A cysteine sits partway along one helix of this binding site, with leucines to one side and glutamates to the other. It belongs to an Hpt domain-containing protein from Treponema lecithinolyticum, shown here as what may be a single domain.

The target sequence: MEENISIEFSQALAGLDGDKDLYKTLLDCWFEEKQFDKTVLEKLIAKDGKISAASYVHRMKGAAGALGAQALFKAAQELENILKEKTQGDIAKACEQMDMLYRKTNAALNAIRTNL

The starting binder, a nanobody: QVQLVESGGGLVQAGGSLRLSCAASGSTSNIYIVGWYRQAPGKQRELVAVIVDGIYIKYADSVEGRSTISSDNAKNTVYLQLSSLKPEDTAVYYCNALKKPSGPVFRFDSYWGQGTQVTVSS

In silico complex, binder last:
């Protein structure tokens, strides 16, 4: 049984100088399109190589960090490092972890959005 | 270090338009978020428009449909076009840039300009 994902909202807000309007704007941007799709990532790895896949993950990592989605940020950092061959790891396992954390993170971020 | 200079403000009639500019200089690489804010006398500063990662654009409800944010990377400048201006748009408009530091990131370095006055007369 998986626990709910905790969003580091206070830390993220402090990083934006307490600007709740900006945080809300970043949150709206996050939900305007799908930020991570396991199938897109797998196709990038197979077709265009690991560096293109790393860039894809890097973009989502930045947005997750800005919102305080620390678990997703850390998983994205790990996958990015594996794809850039800076660390060794199982790409398929890291992708599955990313997919699971992405779904849980969206649920947690949506709960924050409704309470802003 | 990043320096931001706003320009393009002034006095304009209701229904008119202005184009505000935010020119960035200094160490401008890794600027991630550029936002336009405004503050009317006696009111809190409010977000007007933002461009995230050079691509994602969002507007405050109060200016949606009446504003356009854009950027010119060659000039390190972000623009805010305001149209159908109303007296309630009267404020000092500020540019803000959030820069990612190197390495792991939850934090941004924040830089502000000194502002440009927009006054909309009826």
């Amino acid at each position: 049984m998986e626990e709910n994902i905790s969003i580091e909202f206070s830390q993220a807000l402090a990083g934006l100088d307490g600007d709740k309007d900006l945080y809300k704007t970043l949150l709206d941007c996050w939900f305007e399109e799908k930020q991570f799709d396991k199938t897109v990532l797998e196709k990038l790895i197979a077709k265009d190589g690991k560096i293109s896949a790393a860039s894809y993950v890097h973009r989502m990592k930045g947005a997750a960090g800005a919102l305080g989605a620390q678990a997703l940020f850390k998983a994205a950092q790990e996958l990015e490092n594996i794809l850039k061959e800076k660390t060794q790891g199982d790409i398929a396992k890291a992708c599955e972890q990313m997919d699971m954390l992405y779904r849980k993170t969206n649920a947690a971020l949506n709960a924050i959005r409704t309470n802003l | 270090q990043v320096q931001l200079v706003e320009s393009g403000g002034g006095l304009v009639q209701a229904g008119g338009s202005l184009r505000l500019s935010c020119a960035a200089s200094g160490s401008t690489s890794n600027i991630y978020i550029v936002g336009w804010y405004r503050q009317a006398p006696g009111k809190q500063r409010e977000l007007v428009a933002v461009i995230v990662d050079g691509i994602y654009i969002k507007y405050a409800d109060s200016v949606e449909g009446r504003s356009t944010i854009s950027s010119d990377n060659a000039k390190n400048t972000v623009y805010l076009q305001l149209s159908s201006l109303k007296p309630e748009d009267t404020a000092v408009y500020y540019c803000n840039a959030l820069k990612k530091p190197s390495g792991p990131v939850f934090r941004f370095d924040s830089y502000w300009g000194q502002g440009t006055q927009v006054t909309v007369s009826s």

Every structure and outcome here comes from computation, with no experiment behind it. Residues are numbered sequentially along each chain, without an antibody numbering scheme. All mutations are in the nanobody, and each variant is compared with the parent, the best design up to that point.

Q: The nanobody's Y56, in CDR2, lies against target E33 and R59 and hydrogen-bonds to E33. What does Y56R do?

A: It is expected to enhance affinity, and it becomes the parent. The arginine rests on target C29 and E33 and forms a salt bridge with E33. Pairing opposite charges probably helps in this setting.

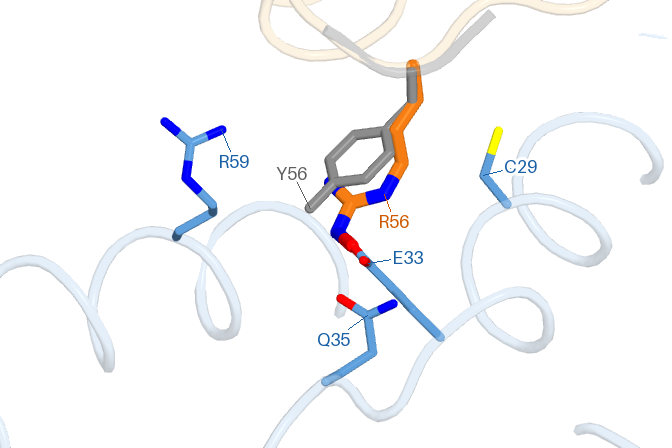
Y56R near target C29, E33 and R59, with the old side chain in gray, the new one in orange and target residues in blue. Throughout, dashed lines are the polar contacts of just the one model drawn; the description keeps to bonds found in a majority of the models.

Q: With that arginine engaging target C29 and E33, what happens with R56A?

A: Affinity is expected to fall sharply, so R56 stays. Alanine makes no lasting contact, and although a few contacts appear elsewhere, the nanobody's I33 and V52 both leave target L26. The position seems to need a side chain long enough to reach the helix.

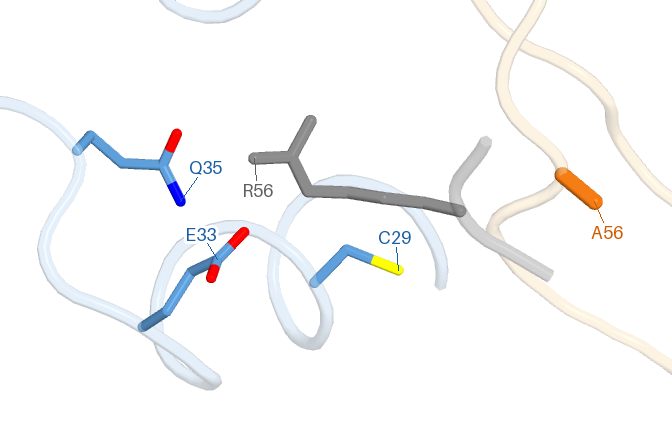
R56A beside target C29, E33 and Q35.

Q: V52, also in CDR2, sits against target L26. How does V52L fare?

A: This mutation is expected to reduce affinity and is dropped. Leucine still meets L26, but the neighboring nanobody residue D53 loses its salt bridge to target R59. The extra bulk may nudge the loop out of place.

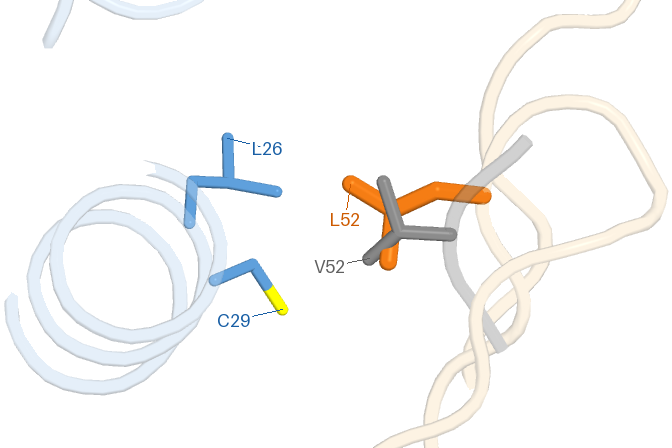
V52L with target L26 and C29.

Q: In CDR3, L98 only grazes target L16 and L22. What comes of L98K?

A: The lysine is expected to enhance affinity and is carried forward. It settles against both leucines and forms a salt bridge with target D17, while the nanobody's I33 gains contact with L22. Lysine plausibly suits this spot because its hydrocarbon stem can cover the leucines while its charged tip reaches the aspartate.

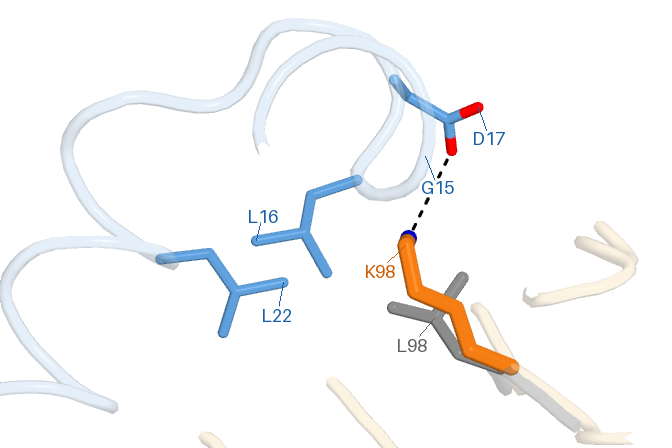
L98K among target L16, D17 and L22.

Q: CDR2's K58 crosses target T25 and C29 to make a salt bridge with E32. What is the effect of K58Y?

A: A large reduction in affinity is expected, and the parent keeps K58. Tyrosine preserves the packing but offers E32 only a hydrogen bond, and contacts shift elsewhere. The lost charge pair is the likeliest cost.

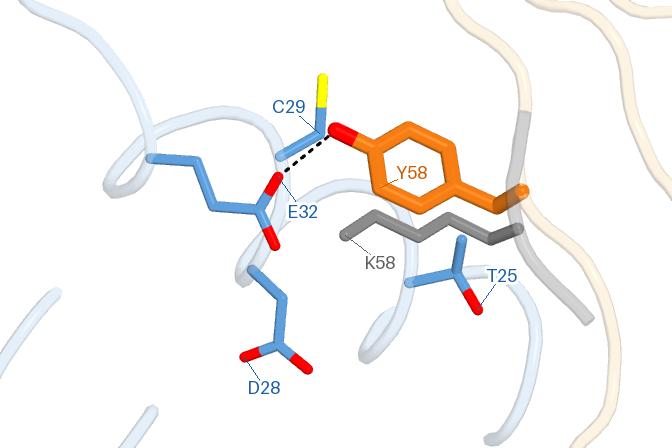
K58Y alongside target T25, C29 and E32.

Q: In the current parent, R56 steadily touches only target C29. How does the reversion R56Y compare?

A: It is expected to reduce affinity, so arginine remains. Tyrosine touches target C29, E33 and R59 and hydrogen-bonds to the latter two. These richer contacts do not explain the decline.

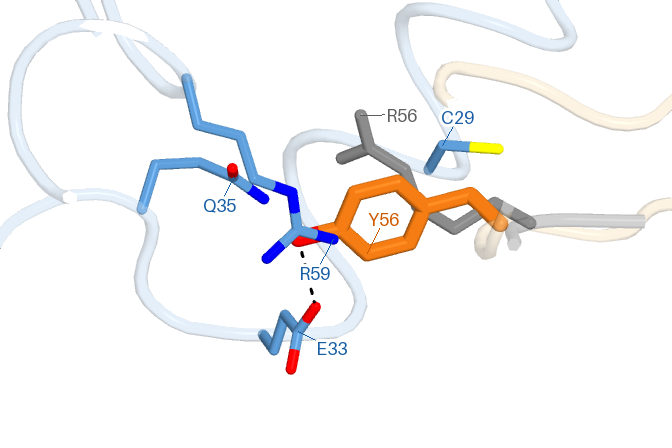
R56Y near target C29, E33 and R59.

Q: S110, in CDR3, hydrogen-bonds to target D17. What follows from S110R?

A: Expected affinity drops steeply, and the variant is set aside. Arginine forms a salt bridge with D17 and a hydrogen bond to the backbone of target A14, which look favorable. It may be too bulky here, particularly with the nanobody's K98 already serving D17.

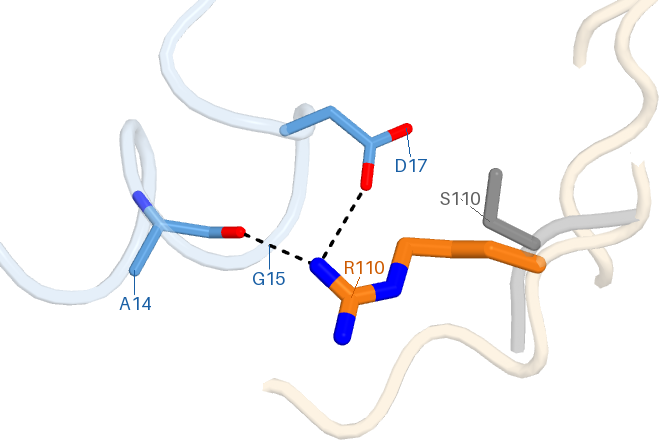
S110R with target A14, G15 and D17.

Q: CDR2's D53 forms a salt bridge with target R59. Where does D53Q lead?

A: The change is expected to reduce affinity and is not kept. Glutamine hardly reaches R59, presumably because it has no negative charge to attract the arginine.

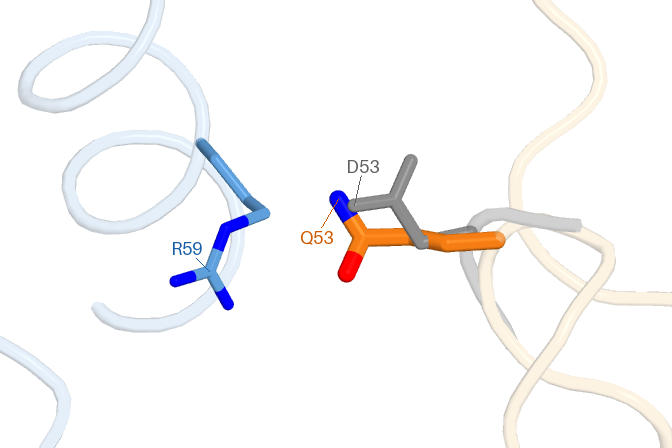
D53Q next to target R59.

Q: The nanobody's R56 touches target C29, while P101 in CDR3 has no regular contact with the target. What about R56Y+P101L?

A: Together they are expected to enhance affinity, and both enter the parent. Y56 lies on target C29 and E33 and hydrogen-bonds to E33, whereas L101 stays clear of the target. Since R56Y alone did worse on the same parent, the gain points to P101L, at least in this pairing. Its contacts offer no explanation, though replacing proline may free the loop's backbone.

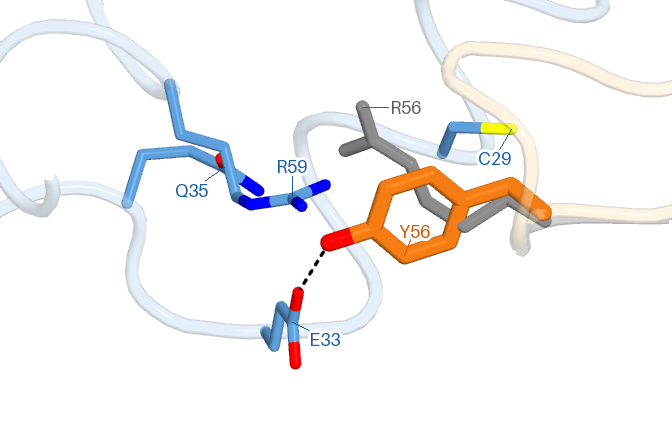
The R56Y mutation of this pair, near target C29, E33 and R59.

Q: I33, in CDR1, nestles against target L22 and L26. How does I33Y turn out?

A: It is expected to reduce affinity greatly, so isoleucine stays. Tyrosine keeps L22 but loses L26. A large, flat ring probably fits these leucines less well than a compact branched chain.

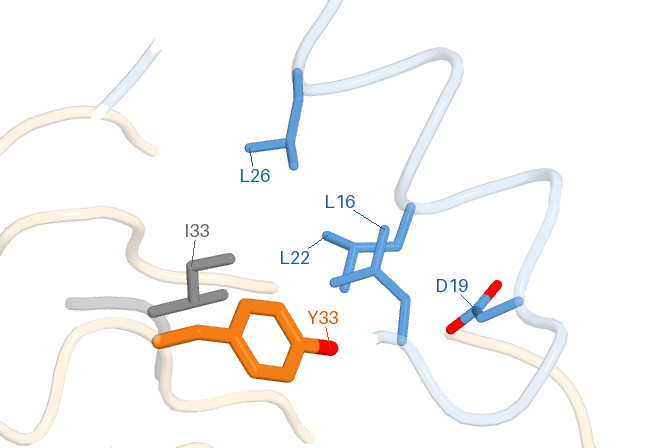
I33Y with target L16, L22 and L26.

Q: The backbone of CDR3's P104 hydrogen-bonds to target Q70. What does P104F bring?

A: A steep loss of affinity is expected, and proline is retained. Phenylalanine finds no stable contact, and the nanobody's F106 moves from target G62 and A66 toward G68 and Q70. Proline's rigidity may hold this stretch in position.

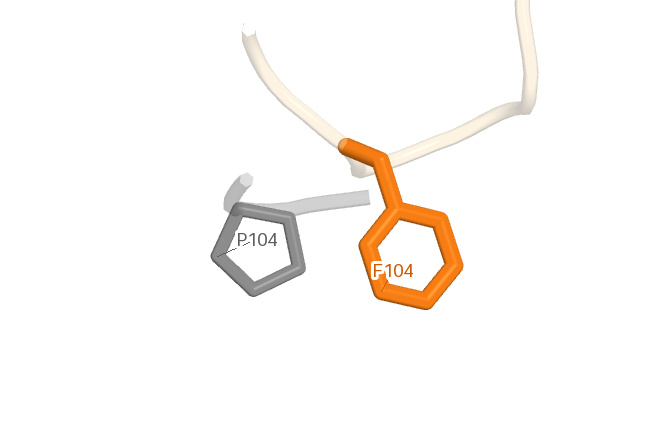
P104F, with the old binder overlaid on the new pose and no target residue near enough to draw.

Q: The nanobody's K98 covers target L16 and L22 and pairs with D17. What happens with K98R?

A: Arginine is expected to reduce affinity, leaving K98 in place. It keeps those contacts and adds a hydrogen bond to the L16 backbone, but the nanobody's P104 loses its bond to target Q70. The broader tip may disturb how CDR3 sits.

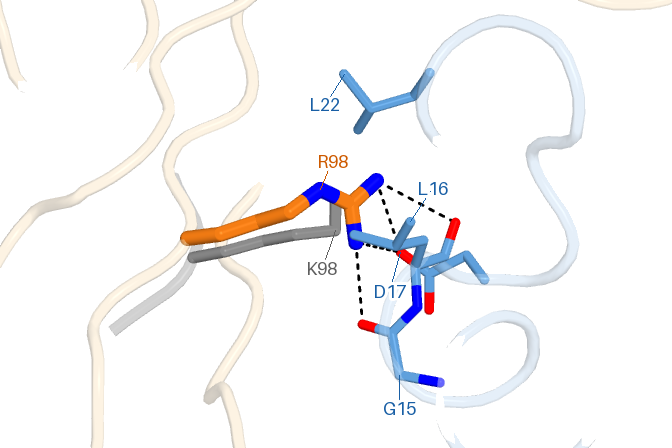
K98R among target L16, D17 and L22.

Q: In CDR2, V52 touches target L26 and D53 pairs with target R59. How does V52Q+D53V do?

A: The pair is expected to reduce affinity and is discarded. Q52 still meets L26, but V53 has no consistent contact. In CDR1, I33 leaves target L22 and L26, and Y32 loses its hydrogen bond to target A63. Losing the salt bridge probably contributes, though the two mutations' effects cannot be separated.

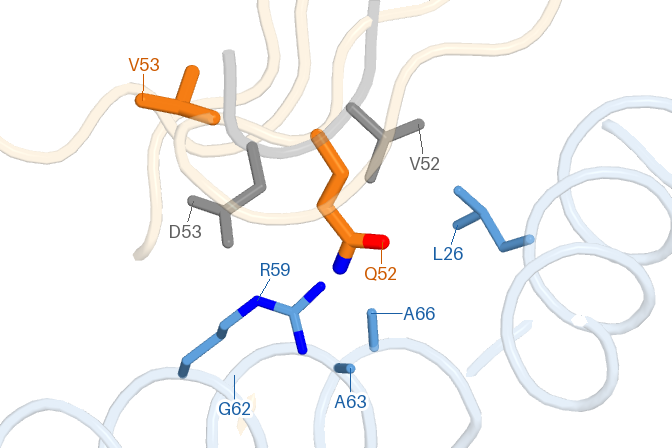
V52Q+D53V with target L26, R59 and A63.

Q: CDR3's V105 just brushes target Q11, Q70 and F73. What is the result of V105S?

A: Expected affinity goes down, so valine remains. Serine only skims Q70. Such faint contacts explain little, but valine may supply some nonpolar cover or stiffen the loop.

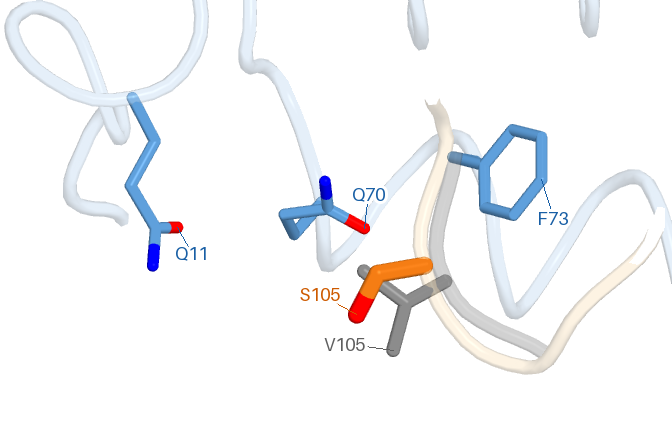
V105S near target Q11, Q70 and F73.

Q: Returning to the nanobody's S110 and its hydrogen bond to target D17, what does S110Y do?

A: It is expected to reduce affinity substantially and is not adopted. Tyrosine leans on target G15 and D17 without that bond, and the nanobody's K98 loses its salt bridge to D17. With arginine also faring poorly, space here appears limited.

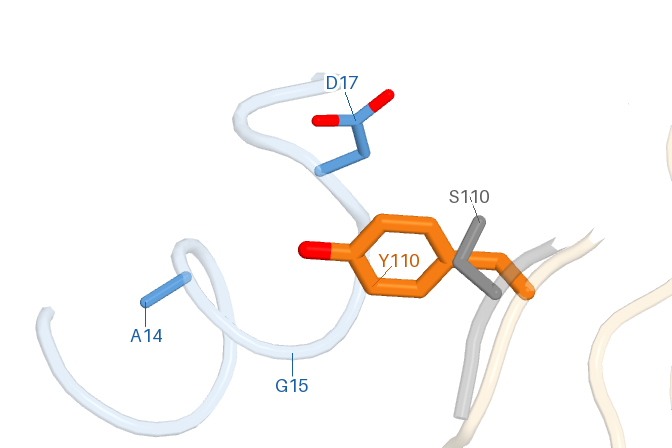
S110Y beside target A14, G15 and D17.

Q: Y32, in CDR1, hydrogen-bonds to the backbone of target A63. How does Y32F compare?

A: Affinity is expected to suffer a large drop, and tyrosine stays. Phenylalanine rests on target G62 without the bond. In CDR2, D53 loses its salt bridge to target R59 and Y56 lets go of target E33. Only a hydroxyl has been removed, which suggests that it helps seat the wider interface.

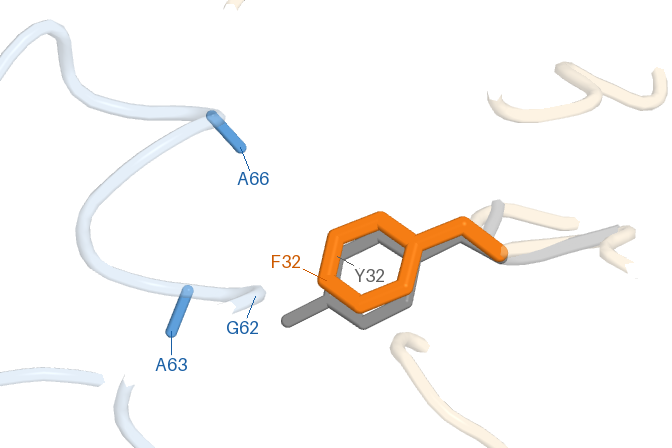
Y32F with target G62, A63 and A66.

Q: CDR3's F106 spreads over target G62, G65, A66 and F73. What comes of F106I?

A: Isoleucine is expected to reduce affinity, so the parent is unchanged. It retains the other contacts but misses A66. Glycines and alanine leave a flat helix face, which a broad ring probably covers better.

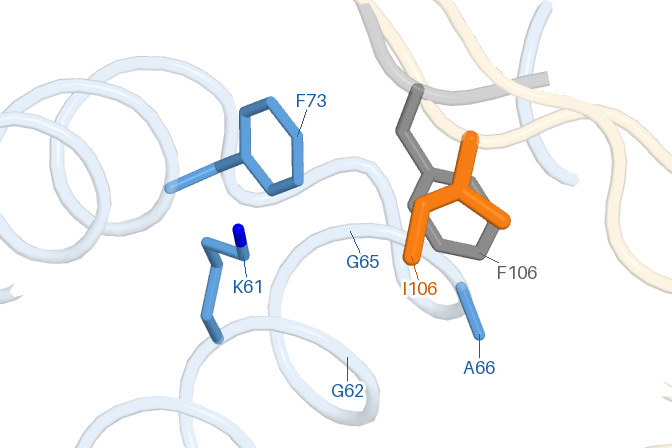
F106I against target G62, G65, A66 and F73.

Q: The nanobody's Y32 bonds to the target's A63 backbone, and its P104 backbone bonds to target Q70. What is the effect of Y32L+P104N?

A: The combination is expected to reduce affinity markedly and is dropped. L32 touches target G62, N104 makes no sustained contact, and CDR2 again loses its links to target R59 and E33. This echoes the single mutations at both positions, but neither change can be singled out.

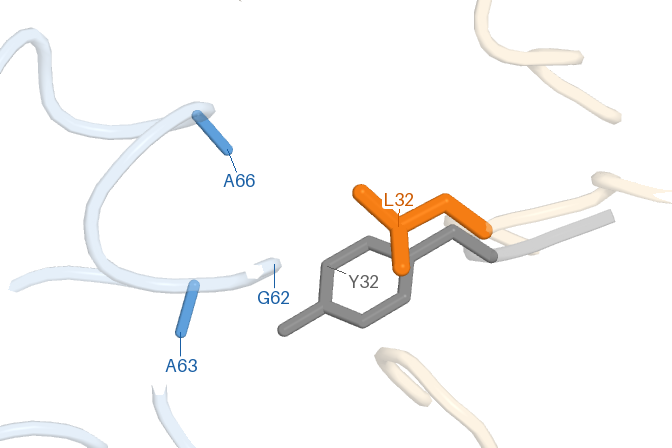
The Y32L mutation of this pair, with target G62, A63 and A66.

The best design overall carries L98K+P101L, with position 56 back at its original tyrosine. Its interface is predicted with confidence, and its affinity is expected to be much higher than the starting nanobody's.

Its sequence: QVQLVESGGGLVQAGGSLRLSCAASGSTSNIYIVGWYRQAPGKQRELVAVIVDGIYIKYADSVEGRSTISSDNAKNTVYLQLSSLKPEDTAVYYCNAKKKLSGPVFRFDSYWGQGTQVTVSS

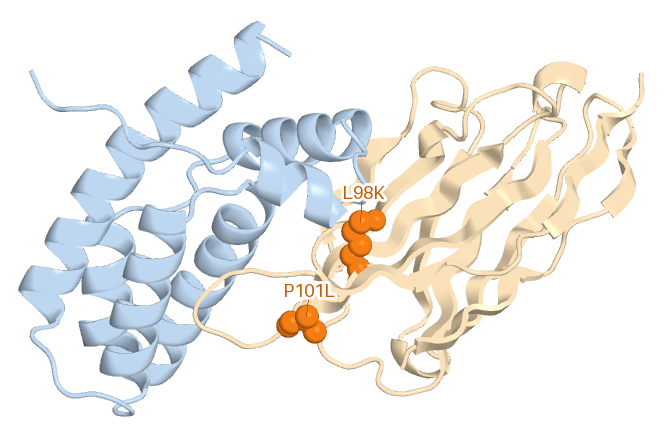
The final complex, with the target in pale blue, the binder in pale orange and side chains that differ from the start as orange spheres.

For this target, the predictions favor compact nonpolar side chains at nanobody positions 33 and 52 against target L22 and L26, and an aromatic ring at 106 over the target's glycine-rich helix face. Around these they favor matched charges: the nanobody's K98 with target D17, K58 with target E32 and D53 with target R59.

They also favor the tyrosine hydroxyl at nanobody position 32, a small hydrogen-bonding residue at 110, proline at 104 and valine at 105. Position 56 needs reach, from either arginine or tyrosine, with tyrosine coming out ahead when accompanied by L101. The changes to avoid are added bulk at 33, 52 or 110, neutral replacements for the paired charges, and even conservative swaps such as Y32F or K98R.